# Mutating an antibody against ribosomal protein uL24

The target is uL24, a protein of the large ribosomal subunit, from the Patescibacteria group. Its site spans a short helix and nearby strands and loops, mixing charged and hydrophobic side chains.

Target sequence: MKLKVNDTIEVLSGRDKGKRGKVTQFFRPEGLVVVEGVNIRFKHLRARRRGEVGQRVQFAAPLQLAKVQLICPHCNKRTSVAATMVDDKRVRSCKKCSQAI

Starting antibody Fv: VH: DVQLQESGPSLVKPSQTLSLTCSVTGDSVALSGWSWIRKFPGNRLEYMGYVNLNGETYYNPSLKSRISITRDTSKNQYYLDLNSVTTEDTATYYCANRVEGYWGQGTLVTVSA VL: DIVLTQSPATLSVTPGNSVSLSCRASQSVSDDLHWYQQKSHESPRLLIKYATQLQSGIPSRFSGSGSGTDFTLSINSVETEDFGMYFCQQSDSLPFTFGGGTKLEIK

Residues are numbered sequentially along each chain, not by an antibody scheme. Every structure and binding effect here is computed, not measured. Each trial mutates the baseline, meaning the best design so far.

## Trial 1

Q: Would the light-chain F96L variant be preferred over the baseline for engaging the target?

A: Yes, it is predicted to bind better and becomes the baseline. In CDR-L3, F96 rests against target P29, whereas the smaller leucine makes no lasting contact. Removing the ring may ease crowding, but the contacts do not explain the gain.

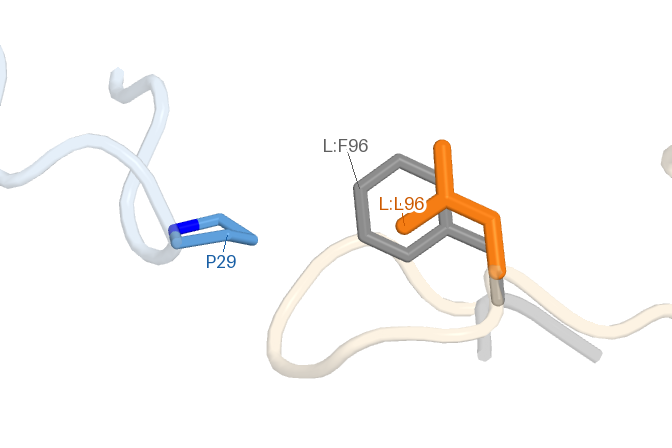
Light-chain F96L near target P29, with the old side chain gray, the new one orange and target residues blue. Dashes in these pictures mark polar contacts in a single prediction; some don't hold up in repeat predictions, and the text doesn't count them.

## Trial 2

Q: Could heavy-chain D27Y cost the binder some of its grip?

A: Yes, the predicted grip loosens greatly. D27 in CDR-H1 forms a salt bridge with target K43, while neutral tyrosine only grazes target R48. Heavy-chain S28 gains contact with target L45, but light-chain D92 loses its bridge to target R28. The lost charge pairs probably outweigh the new contact.

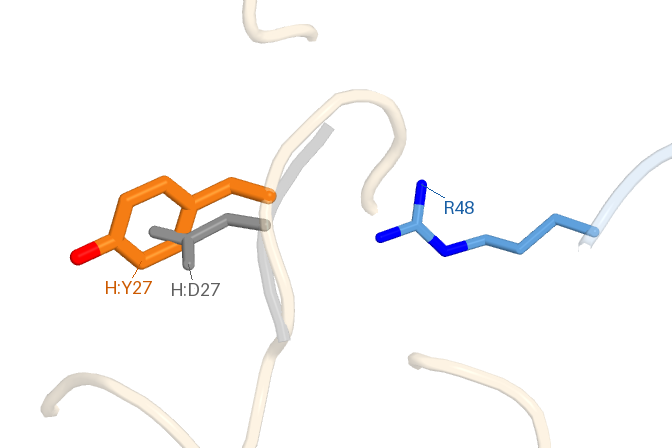
Heavy-chain D27Y near target R48, with the old binder laid onto the new pose.

## Trial 3

Q: Does light-chain Y50W improve, impair or maintain binding?

A: It likely impairs it. Y50 in CDR-L2 lies against target V5 and Q25 and hydrogen-bonds to the backbone of target F26. Tryptophan touches these residues but loses the bond, suggesting that extra ring surface cannot replace a well-placed hydroxyl.

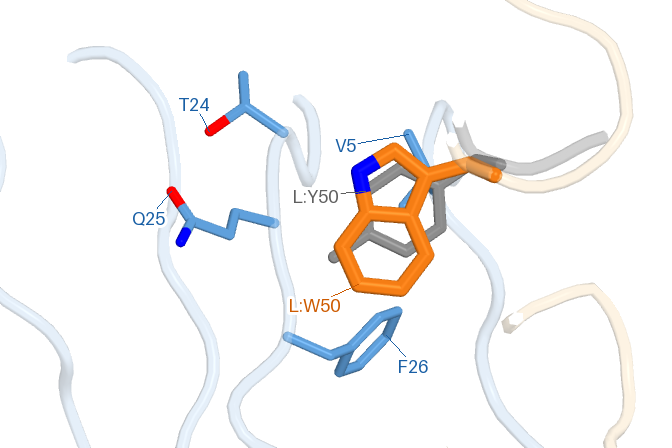
Light-chain Y50W with target V5, T24, Q25 and F26.

## Trial 4

Q: How do heavy-chain N54F and light-chain D31S together change affinity?

A: They probably raise it, and both join F96L in the baseline. In CDR-H2, N54 has no lasting contact, whereas phenylalanine settles against target L32. In CDR-L1, serine only brushes target K4, which aspartate leaned on. The hydrophobic contact is a plausible benefit, but neither mutation is tested alone.

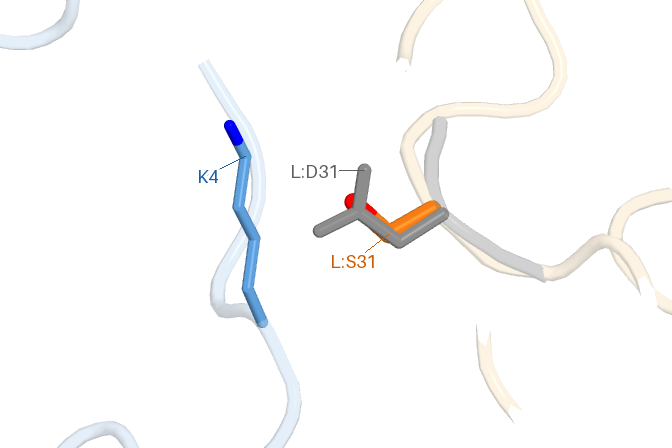
Light-chain D31S beside target K4.

## Trial 5

Q: Would the heavy-chain V99P variant be preferred over the baseline?

A: No, the baseline is predicted to bind better. V99 in CDR-H3 touches target Q25 and F27 and makes a backbone hydrogen bond to Q25. Proline, which lacks a backbone NH, keeps only the Q25 packing. Heavy-chain N52 also loses its hydrogen bond to target E30, so the rigid ring may disturb the wider fit.

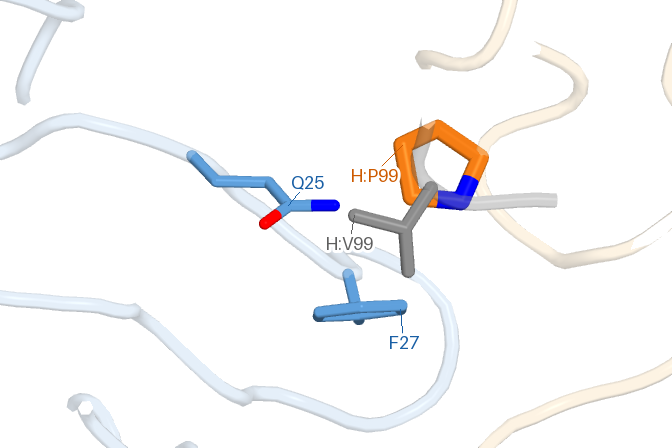
Heavy-chain V99P with target Q25 and F27.

## Trial 6

Q: Could heavy-chain E56K and V99P together weaken the grip?

A: Yes, the modelled grip loosens. E56 in CDR-H2 skims target E30, and lysine makes no lasting contact despite its complementary charge. Proline touches both target Q25 and F27 this time but still lacks the backbone bond. V99P is unfavorable alone, and E56K does not rescue it.

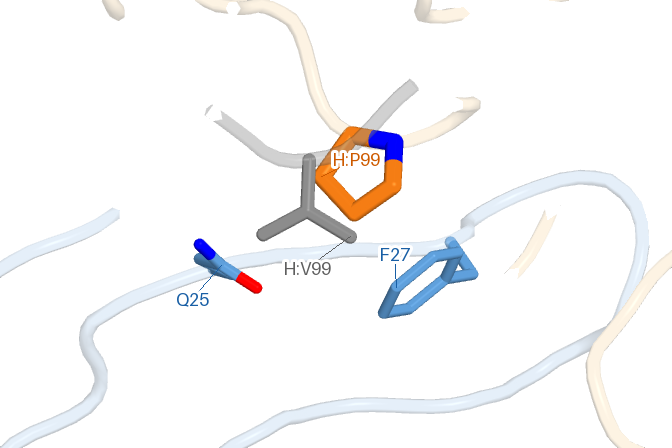
Heavy-chain V99P with target Q25 and F27 in the double mutant.

## Trial 7

Q: Do heavy-chain V99I and light-chain S31A improve, impair or maintain binding?

A: They likely impair it. Isoleucine stays against target Q25 but loses the backbone bond and the contact with target F27. Alanine gives up serine's faint touch on target K4. The larger isoleucine may fit poorly, though the two effects cannot be separated.

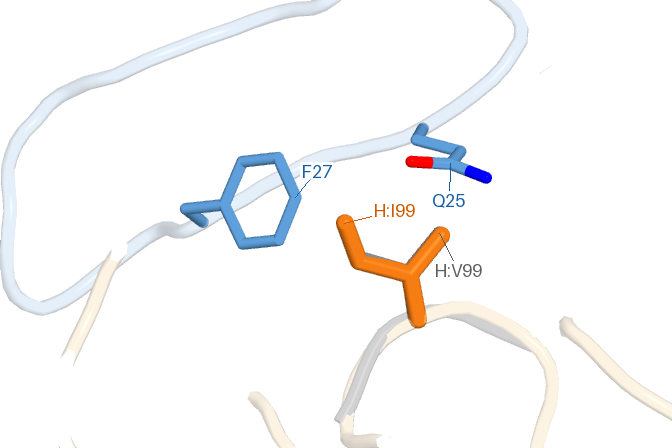
Heavy-chain V99I with target Q25 and F27.

## Trial 8

Q: How does heavy-chain Y58T change affinity?

A: It probably lowers it. Y58 in CDR-H2 lies against target E30, which threonine scarcely reaches. Both side chains carry a hydroxyl, so the ring's reach and breadth seem to be what matters.

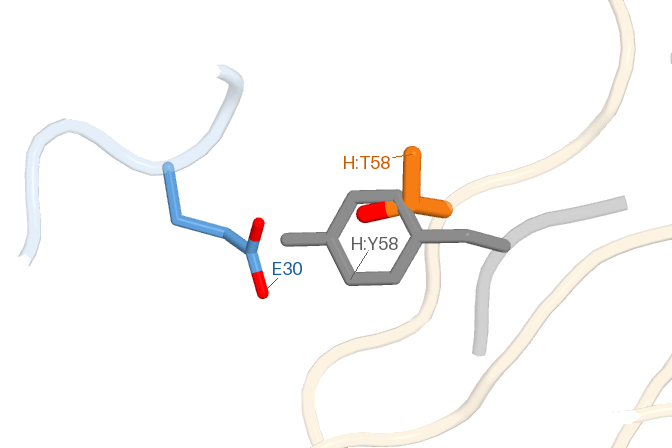
Heavy-chain Y58T beside target E30.

## Trial 9

Q: Would a variant with light-chain D32N and L94D be preferred over the baseline?

A: No, the baseline is predicted to bind far better. D32 in CDR-L1 forms a salt bridge with target R28, and L94 in CDR-L3 covers target P29. The variant cannot be placed reliably, so its contacts are unknown. Removing a paired charge and putting a charge beside proline's nonpolar ring could both hurt.

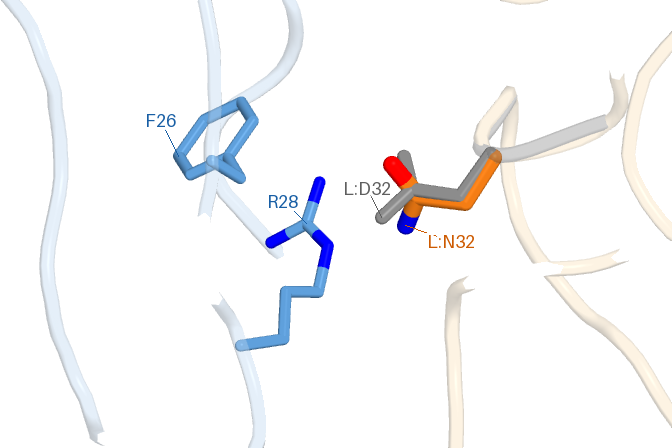
Light-chain D32N near target F26 and R28, with the variant laid onto the earlier pose.

## Trial 10

Q: Could heavy-chain N52K and light-chain Y50L cost the binder some grip?

A: Yes, the predicted grip loosens sharply. In the baseline, N52 in CDR-H2 hydrogen-bonds to target E30, and light-chain Y50 to the target F26 backbone. The variant's position on the target is uncertain. Leucine has no hydroxyl, and lysine may be too long for asparagine's place, but neither can be singled out.

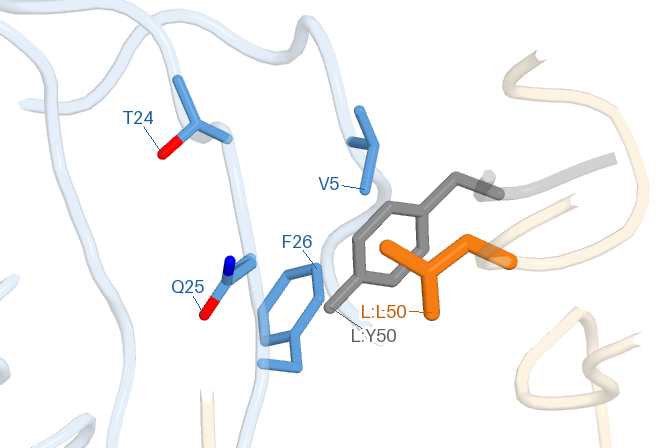
Light-chain Y50L with target V5, T24, Q25 and F26.

## Trial 11

Q: Do heavy-chain G26K and Y58N improve, impair or maintain binding?

A: They likely impair it severely. G26 in CDR-H1 grazes target L45 and Y58 rests on target E30, while neither replacement holds a contact. Losing the ring echoes trial 8, and replacing flexible glycine may also strain CDR-H1.

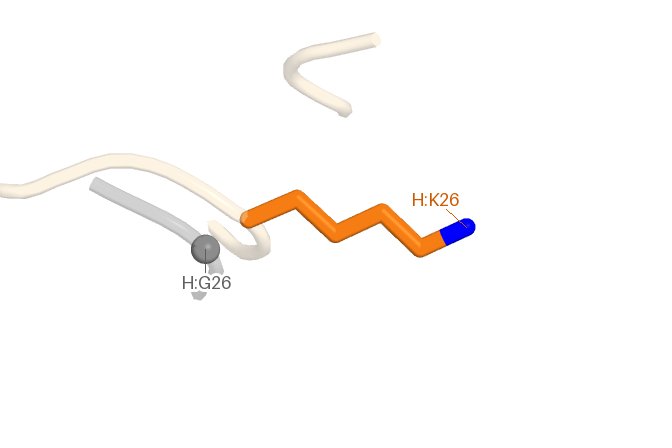
Heavy-chain G26K, with no target residue close enough to draw.

## Trial 12

Q: How do light-chain D32N and D92Q together change affinity?

A: They probably lower it greatly. Both aspartates form salt bridges with target R28, and D92 in CDR-L3 also pairs with target K2. N32 still touches and hydrogen-bonds to R28, while Q92 only brushes R28 and target P29. Neutral amides seem a poor substitute for all the negative charge around this arginine.

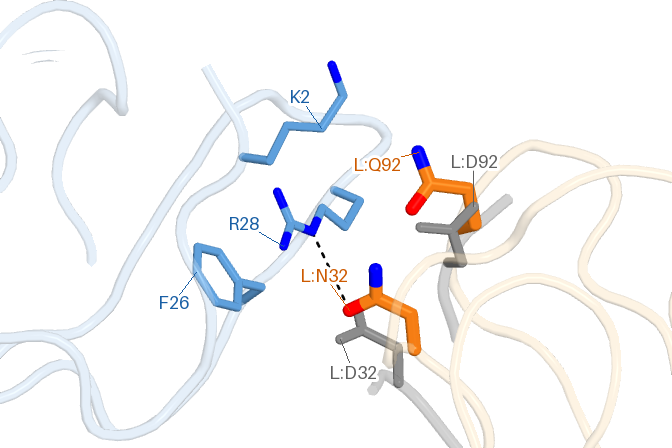
Light-chain D32N and D92Q with target K2, F26 and R28.

## Trial 13

Q: Would a variant with heavy-chain L31I and Y58I be preferred over the baseline?

A: No, the baseline is expected to bind better. I31 in CDR-H1 keeps leucine's contacts with target K43 and F59, and I58 still touches target E30. Heavy-chain F54 gains contact with target P62, but heavy-chain R98 loses its salt bridge to E30. That loss may explain the decline, though either mutation could cause it.

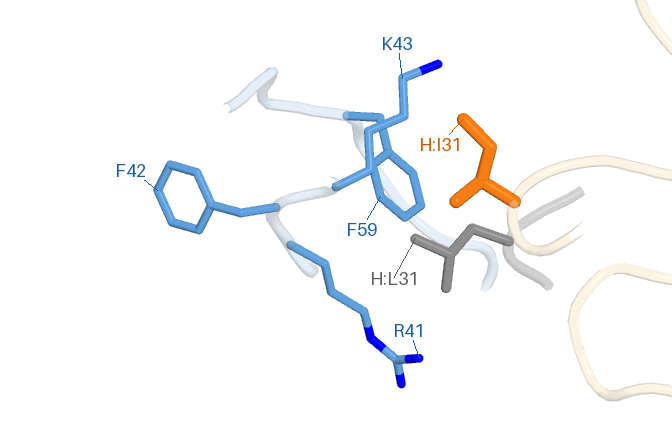
Heavy-chain L31I with target R41, F42, K43 and F59.

## Trial 14

Q: Could heavy-chain V99S cost the binder some grip?

A: No, the predicted grip stays about the same, and the baseline keeps valine. Serine still touches target F27 but loses the packing and backbone bond with target Q25. That bond therefore seems dispensable, and proline and isoleucine may suffer more from their shape.

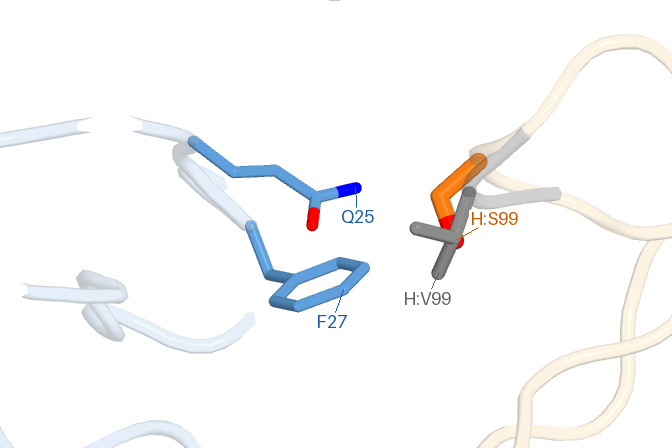
Heavy-chain V99S with target Q25 and F27.

## Trial 15

Q: Do heavy-chain R98E and light-chain L94I improve, impair or maintain binding?

A: They likely impair it severely. R98 in CDR-H3 lies against target F27 and pairs with target E30, and glutamate does neither. I94 preserves the contact with target P29. Heavy-chain N52 now leans on E30, but heavy-chain E56 brings a like charge close to it. Heavy-chain V99 also loses target F27, and light-chain D92 its bridge to target R28. Charge reversal is the likelier cause, though it is not isolated.

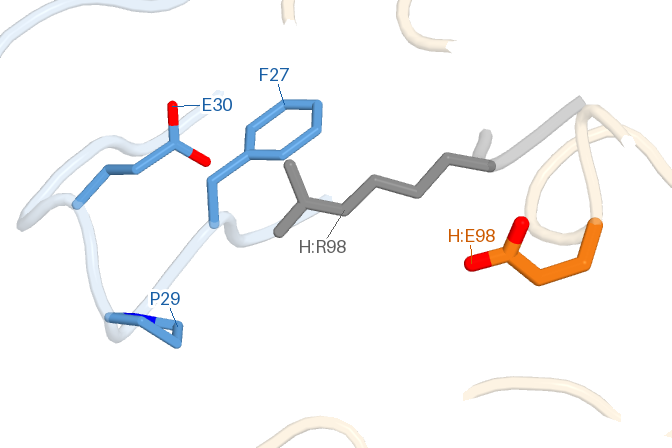
Heavy-chain R98E with target F27, P29 and E30.

## Trial 16

Q: How does heavy-chain E100K change affinity?

A: It probably lowers it greatly. Neither side chain at this CDR-H3 position holds a target contact. Yet heavy-chain D27 loses its bridge to target K43 and heavy-chain N52 its bond to target E30, while heavy-chain S28 meets target L45. The effect appears indirect, perhaps through loop shape or added positive charge facing a basic target.

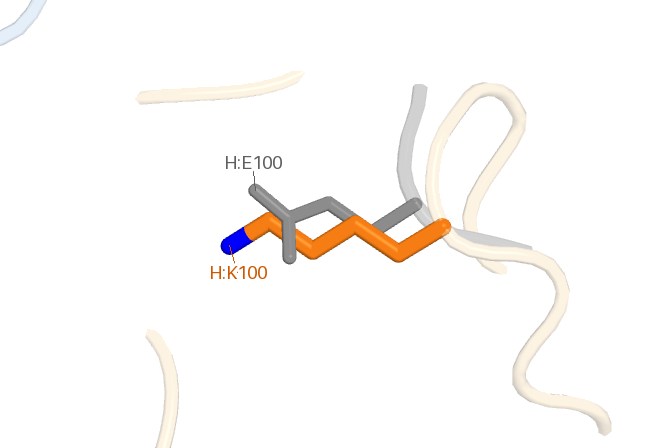
Heavy-chain E100K, with no target residue close enough to draw.

## Trial 17

Q: Would the light-chain D92Q variant be preferred over the baseline?

A: No, they are predicted to bind about equally, so the baseline stays. Glutamine trades the salt bridges with target K2 and R28 for packing and a hydrogen bond with K2. The decline in trial 12 thus seems to come from D32N, or from losing both charges together.

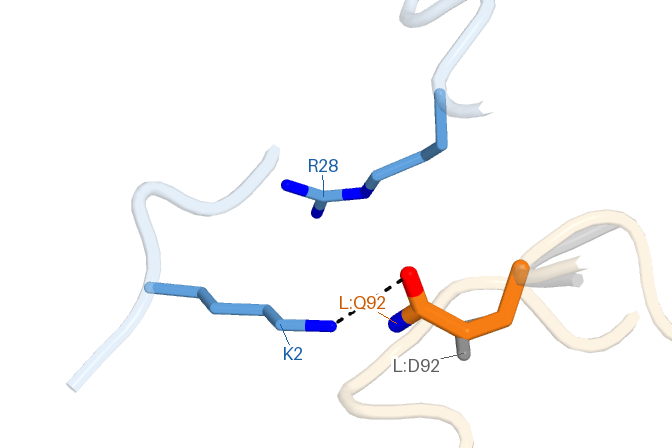
Light-chain D92Q with target K2 and R28.

## Trial 18

Q: Could heavy-chain V99H and light-chain D32W cost the binder some grip?

A: Yes, the predicted grip loosens greatly. Bulky rings replace both the valine against target Q25 and F27 and the aspartate paired with target R28. No dependable binding arrangement emerges, so crowding and lost charge remain only possible explanations.

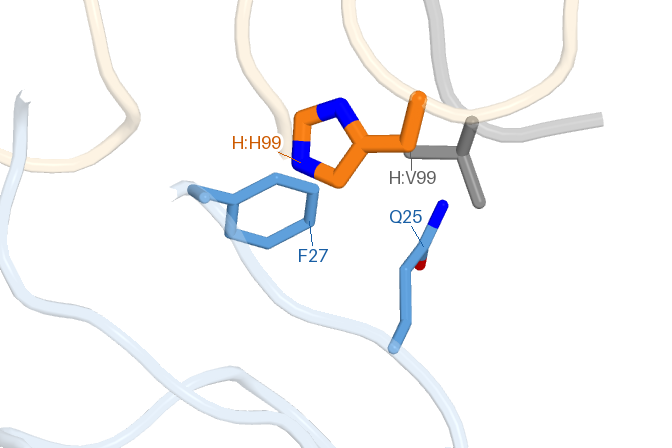
Heavy-chain V99H with target Q25 and F27.

## What the target wants from a binder

The best design carries light-chain F96L and D31S with heavy-chain N54F. It is predicted to bind better than the start, with a confidently modelled interface.

Final sequences: VH: DVQLQESGPSLVKPSQTLSLTCSVTGDSVALSGWSWIRKFPGNRLEYMGYVNLFGETYYNPSLKSRISITRDTSKNQYYLDLNSVTTEDTATYYCANRVEGYWGQGTLVTVSA VL: DIVLTQSPATLSVTPGNSVSLSCRASQSVSSDLHWYQQKSHESPRLLIKYATQLQSGIPSRFSGSGSGTDFTLSINSVETEDFGMYFCQQSDSLPLTFGGGTKLEIK

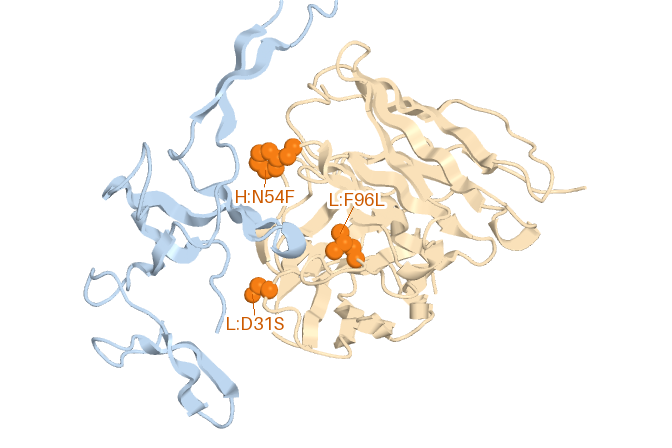
The final complex, with the target pale blue, the binder pale orange and side chains that differ from the start as orange spheres.

The predictions favor complementary charges: heavy-chain D27 for target K43, light-chain D32 for target R28 and heavy-chain R98 for target E30. The last two rest on combined mutations. Around E30, heavy-chain Y50 and N52 supply hydrogen bonds, and heavy-chain position 58 prefers tyrosine's ring. Light-chain position 50 also prefers tyrosine, which bonds to the target F26 backbone.

Hydrophobic side chains complete the modelled interface: heavy-chain L31 against target K43 and F59, heavy-chain L53 against target P62, heavy-chain F54 against target L32 and light-chain L94 against target P29. Light-chain position 96 prefers leucine to phenylalanine, light-chain 92 tolerates glutamine while D32 remains, and heavy-chain 99 accepts valine or serine.

The predictions disfavor proline, and possibly added bulk, at heavy-chain 99, stripping the negative charge from around target R28, and lysine at heavy-chain 100, even though that position makes no lasting contact with the target.